# Fitting an antibody Fv to a rhodanese domain

The target is a rhodanese domain-containing protein from unclassified Chloroflexota, possibly a single domain of it: MSEEPFIELEPEEAATMLDEGRLTVIDVRQPYEYTSGHIEDATLVPIEGLYSFARSLAEQNLAKDAPIMFVCAVGQRSAAAAEVAAIAGFTSVYNLAGGMSNWTYTGLPVVRGN

The starting binder is an antibody Fv with a heavy and a light chain: VH: DVQLKQSGPGLVQPSQSLSITCTVSGFPLTKYTIHWVRQSPGKGLEWLGVIDVGGGTSYNAAFISRLTISKDNSKSQVFFKMNSLQANDTGIYYCGRRKKVFTMDYWGQGTSVTVSS VL: DIQMTQTTSSLSASLGDRVTISCRASQDVGYFLNWYQQKPDGTVKLLIYYLSKLESGVPSRFSGSGSGTDYSLTISNLEQEDIATYFCQQIDSVRKTFGGGTKLEIK

Predicted complex (target, then binder):
Amino acid sequence: MSEEPFIELEPEEAATMLDEGRLTVIDVRQPYEYTSGHIEDATLVPIEGLYSFARSLAEQNLAKDAPIMFVCAVGQRSAAAAEVAAIAGFTSVYNLAGGMSNWTYTGLPVVRGN
Amino acid sequence: DVQLKQSGPGLVQPSQSLSITCTVSGFPLTKYTIHWVRQSPGKGLEWLGVIDVGGGTSYNAAFISRLTISKDNSKSQVFFKMNSLQANDTGIYYCGRRKKVFTMDYWGQGTSVTVSS
Amino acid sequence: DIQMTQTTSSLSASLGDRVTISCRASQDVGYFLNWYQQKPDGTVKLLIYYLSKLESGVPSRFSGSGSGTDYSLTISNLEQEDIATYFCQQIDSVRKTFGGGTKLEIK
């Protein structure tokens, strides 16, 4: 059994939840990564340090029971972000498995710019 | 019972490679991430790298050119290989199971490595 | 990199004493700080994670606290088995760093 405080989502599963309007997407990459291609409606909240990220996440004013998926390039930075969210009391926490690399490989839609 | 048992040579000649096998029991490698840390006289404890449940790796930048971590889930073994050892690589090398964000709850017994000149 | 400093490398205390081991970070790391115990035989175990949470099986005489950049591990009633070297670790930044360790001895 996984001991992770969040659920890994495969790209197809994540896309389904997004289409249903039941998933908030937080992209934790750097601005240049985000502007070069991101999931539509993803909010950019870069992760540099875990403590500063916890404060930035709190500033988003998201409901603690809202389903939230974290995204980075390959899934490692966003796994750390997901753990921070769980510590902060979020109860429906997801990580995009394989990050934007896997999302793009799967052929799912990407938008550019801010 | 959760256990990580380490094997590998204790004495290494300069320029040689270090290979350590971390054999785990009491948990599956398909559900837990394994980290590697070393303790040296000059730098104390240093994080070296990690292998996640899916086999993805991440390395401390100072070691990325010469460190490879891999695993065999069916054998419950994680493999650590570091090339081109020098005297300042002398130390104790540990594998450990991740509990939480970058936190190791169970550690191997350590592999003492001496790089003689 | 966030630098972790344990300025006291060695500390002597008597059985039954209240002992405080200090760790300073080069910046505030909030709750993202751990403590580890390394026994003389080299075995290492996690004592405290997320600043003040006790790992399962760790005696309640151990506690962790911190404010700003200053962090402490306290042993309220020193026992013989507590002879060890204690390391802090920050987990705030990508490059996880450890303090240099404080060796605790019984006088």

The site on the target comprises the helical residues L50, Y51, S52, A54, Q76, A80, E83, V84 and I87, together with S2, P5, E48 and G49 in loops. Numbering is sequential along each chain and follows no antibody convention.

All structures and binding outcomes here come from prediction, and none has been measured. Each step is compared with the incumbent, the best design so far, and its swaps carry forward only if they improve on it.

## 1. Heavy D52→W

The CDR-H2 swap heavy D52→W is predicted to bind more weakly than the starting design. A small acid becomes a bulky aromatic, but neither version docks reliably, so contacts cannot explain the result.

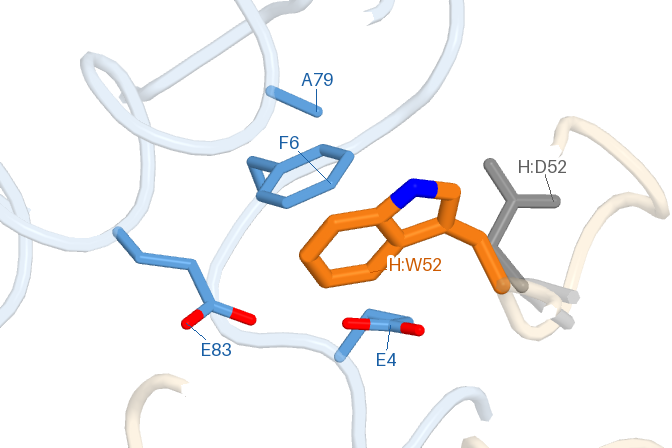
Heavy D52→W with the old binder overlaid on the new pose, showing the old side chain in gray, the new in orange, and target E4, F6, A79 and E83 in blue. Here and below, any dashes link polar atoms that lie close in one sampled model; the text counts only contacts that most of the models share.

## 2. Light V29→A

Light V29→A, in CDR-L1, is disfavored by the calculation. Placement is uncertain before and after. Trimming the valine may remove support from within the loop.

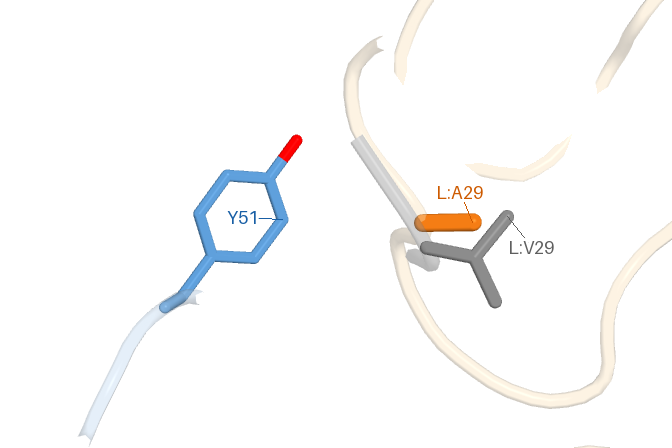
Light V29→A and target Y51, with the old binder overlaid on the new pose.

## 3. Light F32→Y

Light F32→Y, also in CDR-L1, is a predicted loss. The swap keeps the ring and adds a hydroxyl, which is costly to bury without a partner. With no settled pose, that cause remains conjecture.

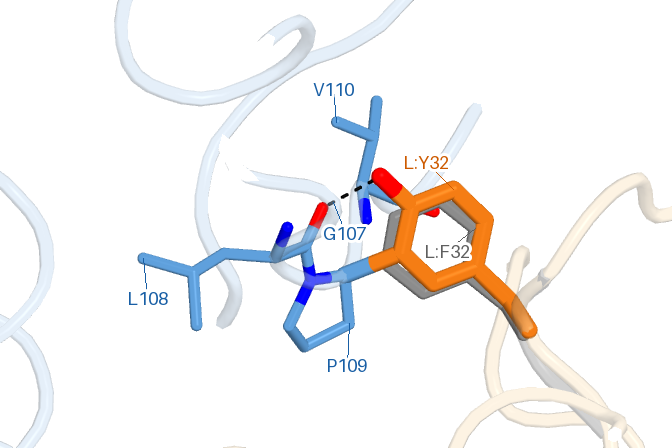
Light F32→Y and target G107, L108, P109 and V110, with the old binder overlaid on the new pose.

## 4. Heavy D52→Y

Heavy D52→Y gives a poorer predicted binder, again without a dependable pose. Tyrosine and tryptophan both trail aspartate, suggesting that this position prefers a small or acidic residue.

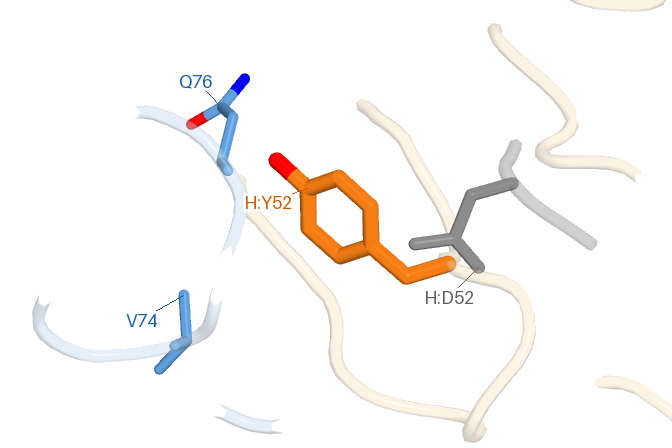
Heavy D52→Y with target V74 and Q76.

## 5. Heavy S58→K

With heavy S58→K in CDR-H2, the Fv is predicted to bind worse. A long cationic side chain replaces a short polar one, but docking is too uncertain to identify a partner for either.

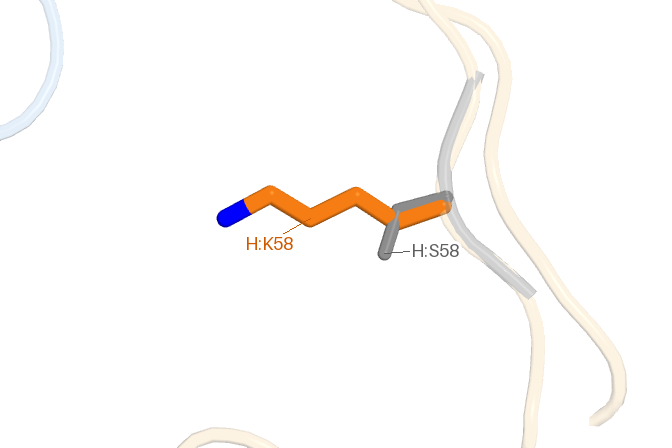
Heavy S58→K, with the old binder overlaid on the new pose and no target residue near enough to draw.

## 6. Light Y50→E

Light Y50→E, in CDR-L2, leaves predicted binding about the same. Exchanging an aromatic ring for a carboxylate does not settle the pose, and the incumbent keeps its tyrosine.

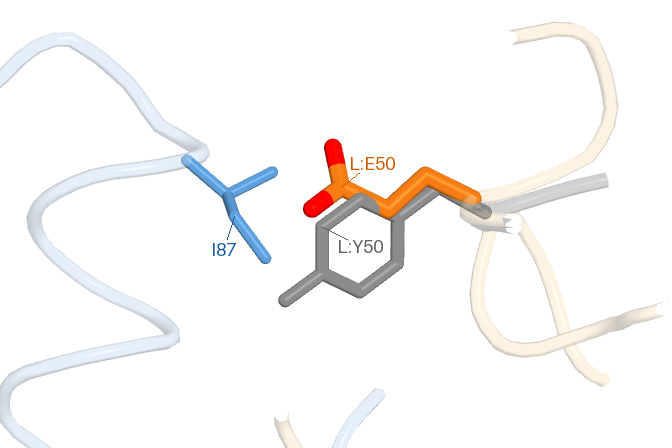
Light Y50→E with target I87.

## 7. Light G30→L

The calculation disfavors light G30→L in CDR-L1. No reliable contacts are available to compare. Glycine allows backbone turns that other residues resist, and leucine may deny the loop such a turn.

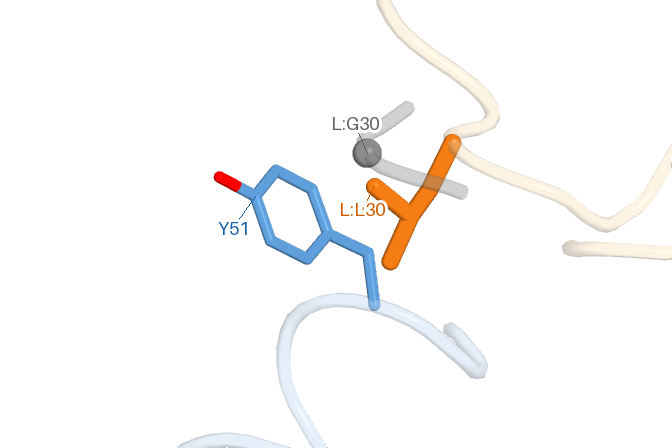
Light G30→L with target Y51.

## 8. Light F32→Q

Light F32→Q is predicted to bind more weakly, and the complex remains ill defined. Both glutamine and tyrosine add polarity here, which hints at a preference for a purely hydrophobic side chain.

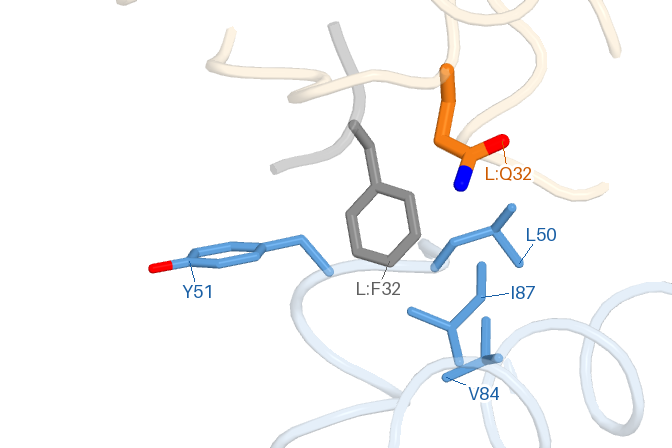
Light F32→Q with target L50, Y51, V84 and I87.

## 9. Heavy S58→L

Heavy S58→L makes no appreciable difference to predicted binding. Leucine appears better tolerated than lysine, but it yields no trustworthy pose, and serine stays.

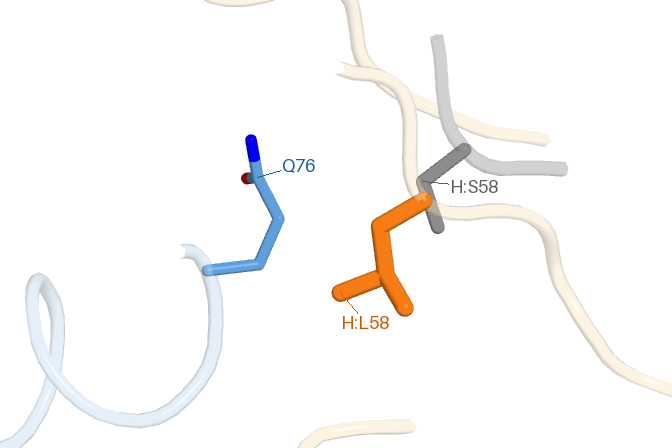
Heavy S58→L with target Q76.

## 10. Light G30→I

Light G30→I is a predicted loss, with placement still unresolved. Like leucine, the β-branched isoleucine may crowd or stiffen CDR-L1. The starting design remains the incumbent.

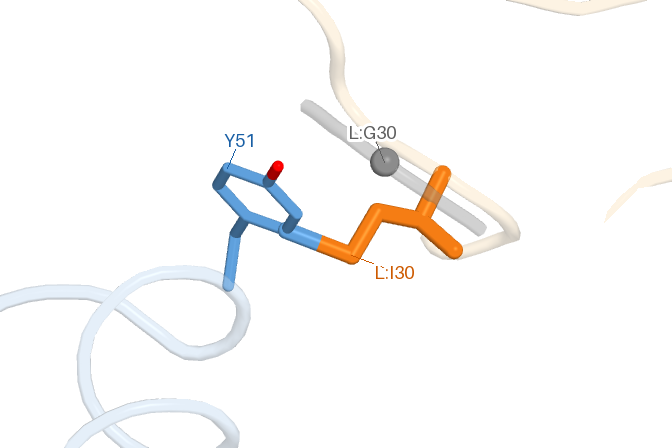
Light G30→I with target Y51.

## 11. Heavy K100→F

Heavy K100→F, in CDR-H3, is predicted to bind more tightly and becomes the incumbent. Where the lysine version has no dependable placement, the Fv now takes a defined pose, with the new ring resting against target P5 and E83.

An aromatic face suits both a proline ring and the methylene groups of a glutamate. Although lysine might seem the natural partner for an acid, this spot apparently rewards a broad nonpolar surface.

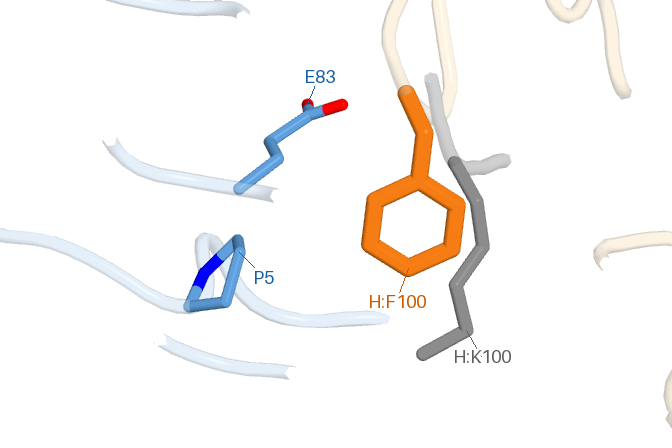
Heavy K100→F with target P5 and E83.

## 12. Heavy M104→T

Heavy M104→T, further along CDR-H3, is favored by the calculation and is kept. Neither residue makes lasting contact with the target. Elsewhere, light F32 comes to lie against target A54, while light Y50 loses a hydrogen bond to target E83. The benefit is presumably indirect, perhaps because the shorter threonine changes how the loop sits against the light chain.

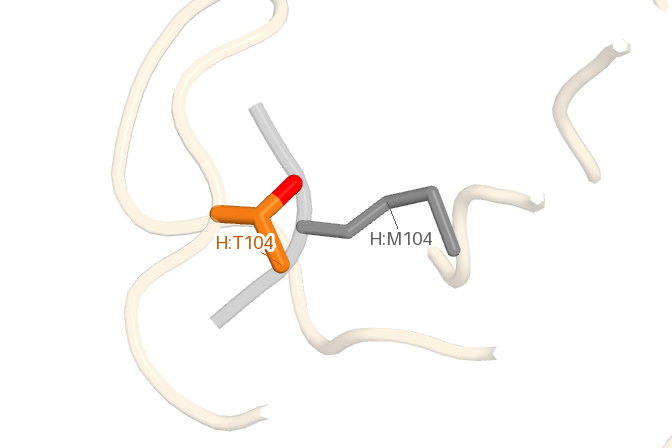
Heavy M104→T, with no target residue near enough to draw.

## 13. Heavy R98→K

Heavy R98→K, at the base of CDR-H3, gives a better predicted binder and carries forward. Both arginine and lysine form salt bridges with target E4 and E83, so the charge pairing survives.

The differences lie around it. Heavy F100 and light K53 gain contact with target I87, while heavy D52 loses its hydrogen bond to target Q76 and heavy V101 leaves target A80. Lysine's smaller charged group may let the Fv settle toward I87.

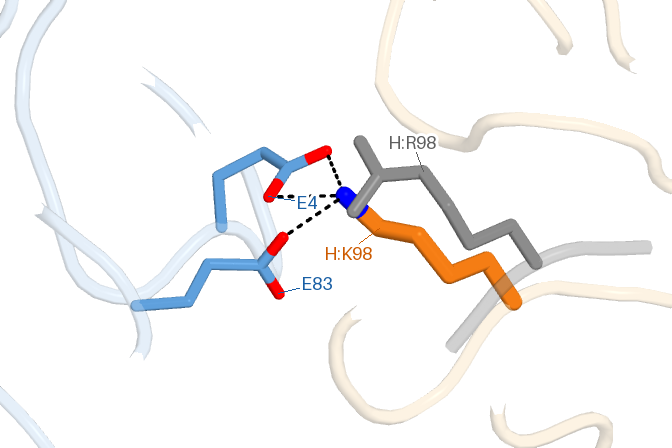
Heavy R98→K with target E4 and E83.

## 14. Heavy D52→W

Heavy D52→W, now made in the current incumbent, is predicted to bind far more weakly. The aspartate has no persistent target contact at this stage, yet with tryptophan the Fv loses its defined pose. Together with steps 1 and 4, this suggests that a large ring fits poorly here. A position without contacts is not necessarily free to change.

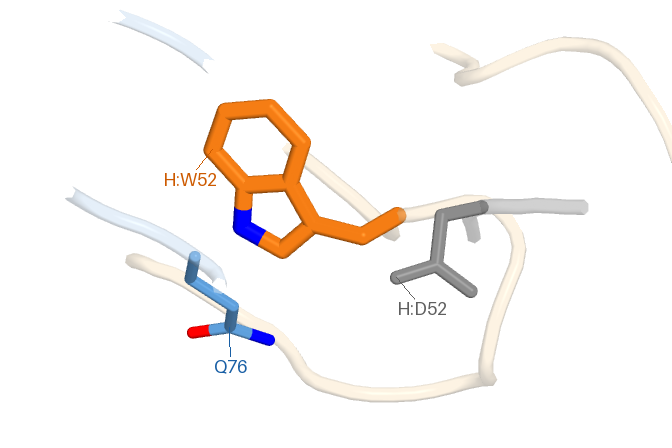
Heavy D52→W with target Q76.

## 15. Heavy K99→G

Heavy K99→G, in CDR-H3, is a predicted gain and joins the incumbent. Lysine and glycine alike only graze target E83. However, heavy D52 recovers its hydrogen bond to target Q76, and heavy F100 picks up contact with target A86 and, once again, P5. Heavy V101 gives up its packing against target L50 and E83.

Removing a little-used side chain and freeing the backbone may allow the neighboring phenylalanine to seat better.

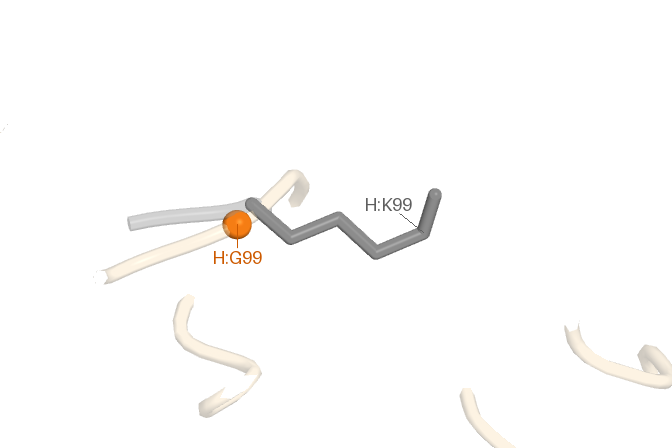
Heavy K99→G, with no target residue near enough to draw.

## 16. Heavy F102→W

Heavy F102→W, in CDR-H3, is predicted to bind worse and is dropped. Either ring lies against target L50 and A80. The larger indole finds no new partner, so this hydrophobic patch may already be adequately filled by phenylalanine.

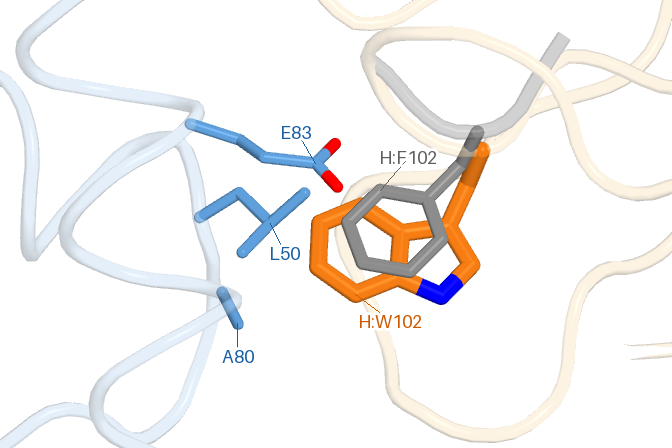
Heavy F102→W with target L50, A80 and E83.

## 17. Light G30→E

Light G30→E is a large predicted loss, and the incumbent stands. Glycine only brushes target Y51, whereas glutamate presses against it, so added contact is no guarantee of improvement. Leucine, isoleucine and glutamate all lose here, pointing to a need for space or backbone freedom. Partly burying a charge may add to the penalty.

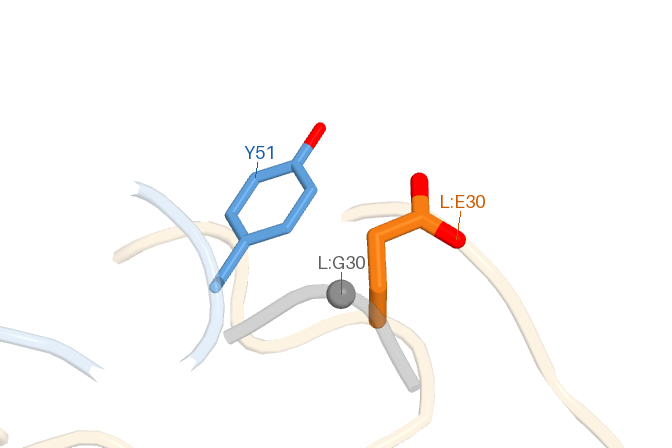
Light G30→E with target Y51.

## 18. Heavy T33→G and heavy V101→L

Heavy T33→G in CDR-H1 and heavy V101→L in CDR-H3 are together predicted to bind better, and both are kept. Heavy position 33 has no lasting target contact in either form. Heavy L101 retains valine's backbone hydrogen bond to target E83 and its contact with I87, and extends the packing to E83 and V84. Meanwhile, heavy D52 settles against target Q76, and light D28 gains a hydrogen bond to target Y51.

Leucine's longer reach plausibly suits this helix face, and glycine may make room nearby. Because the swaps arrive together, neither can be credited alone.

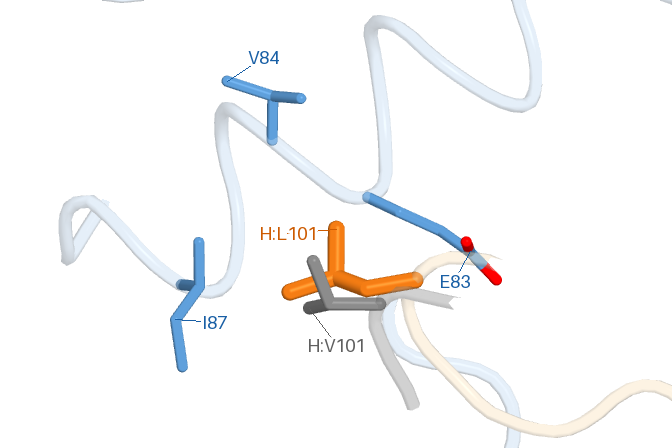
Heavy V101→L with target E83, V84 and I87.

## The final design

The best design overall is the incumbent after step 18: VH: DVQLKQSGPGLVQPSQSLSITCTVSGFPLTKYGIHWVRQSPGKGLEWLGVIDVGGGTSYNAAFISRLTISKDNSKSQVFFKMNSLQANDTGIYYCGRKGFLFTTDYWGQGTSVTVSS VL: DIQMTQTTSSLSASLGDRVTISCRASQDVGYFLNWYQQKPDGTVKLLIYYLSKLESGVPSRFSGSGSGTDYSLTISNLEQEDIATYFCQQIDSVRKTFGGGTKLEIK

It carries T33→G, R98→K, K99→G, K100→F, V101→L and M104→T, all in the heavy chain. It is predicted to bind far better than the starting Fv, with a confidently modelled interface.

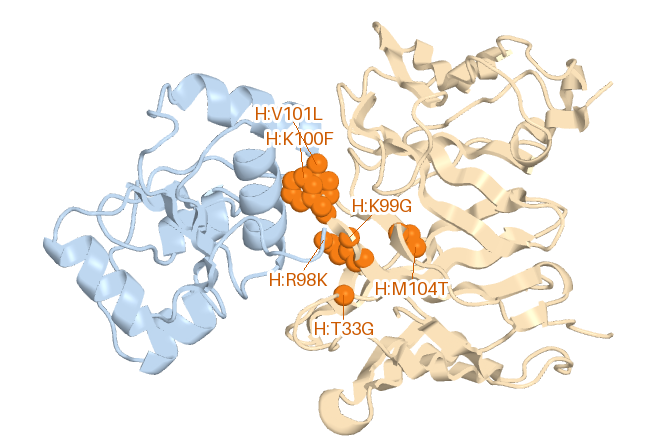
The whole final complex, with the target in pale blue, the binder in pale orange, and side chains that differ from the start as orange spheres.

## What this target wants from a binder

The predictions favor a hydrophobic CDR-H3 with a positive charge at its base. Heavy F100 lays an aromatic ring over target P5, E83 and I87. Heavy L101 covers target E83, V84 and I87 with an aliphatic side chain, and heavy F102 meets target L50 and A80. Target E83 also takes a salt bridge from heavy K98, where lysine is preferred to arginine, and a hydrogen bond from the backbone of heavy L101. Glycine at heavy 99 and threonine at heavy 104 seem to help indirectly.

The light chain extends the nonpolar surface, with F32 against target L50, Y51, A54 and V84, and light Y50 and K53 against target I87. Hydrogen bonds complete the modelled interface: heavy D52 and the backbone of heavy G56 engage target Q76, light D28 engages target Y51, and light D92 holds the backbone of target L50 and Y51.

The calculations disfavor large aromatics at heavy 52, tryptophan at heavy 102 and every tested replacement of light G30. On weaker evidence, from designs with no settled pose, they also disfavor added polarity at light 32, alanine at light 29 and lysine at heavy 58. Overall, they favor closely fitted hydrophobic side chains over the target's helices, with small or flexible residues left in the positions around them.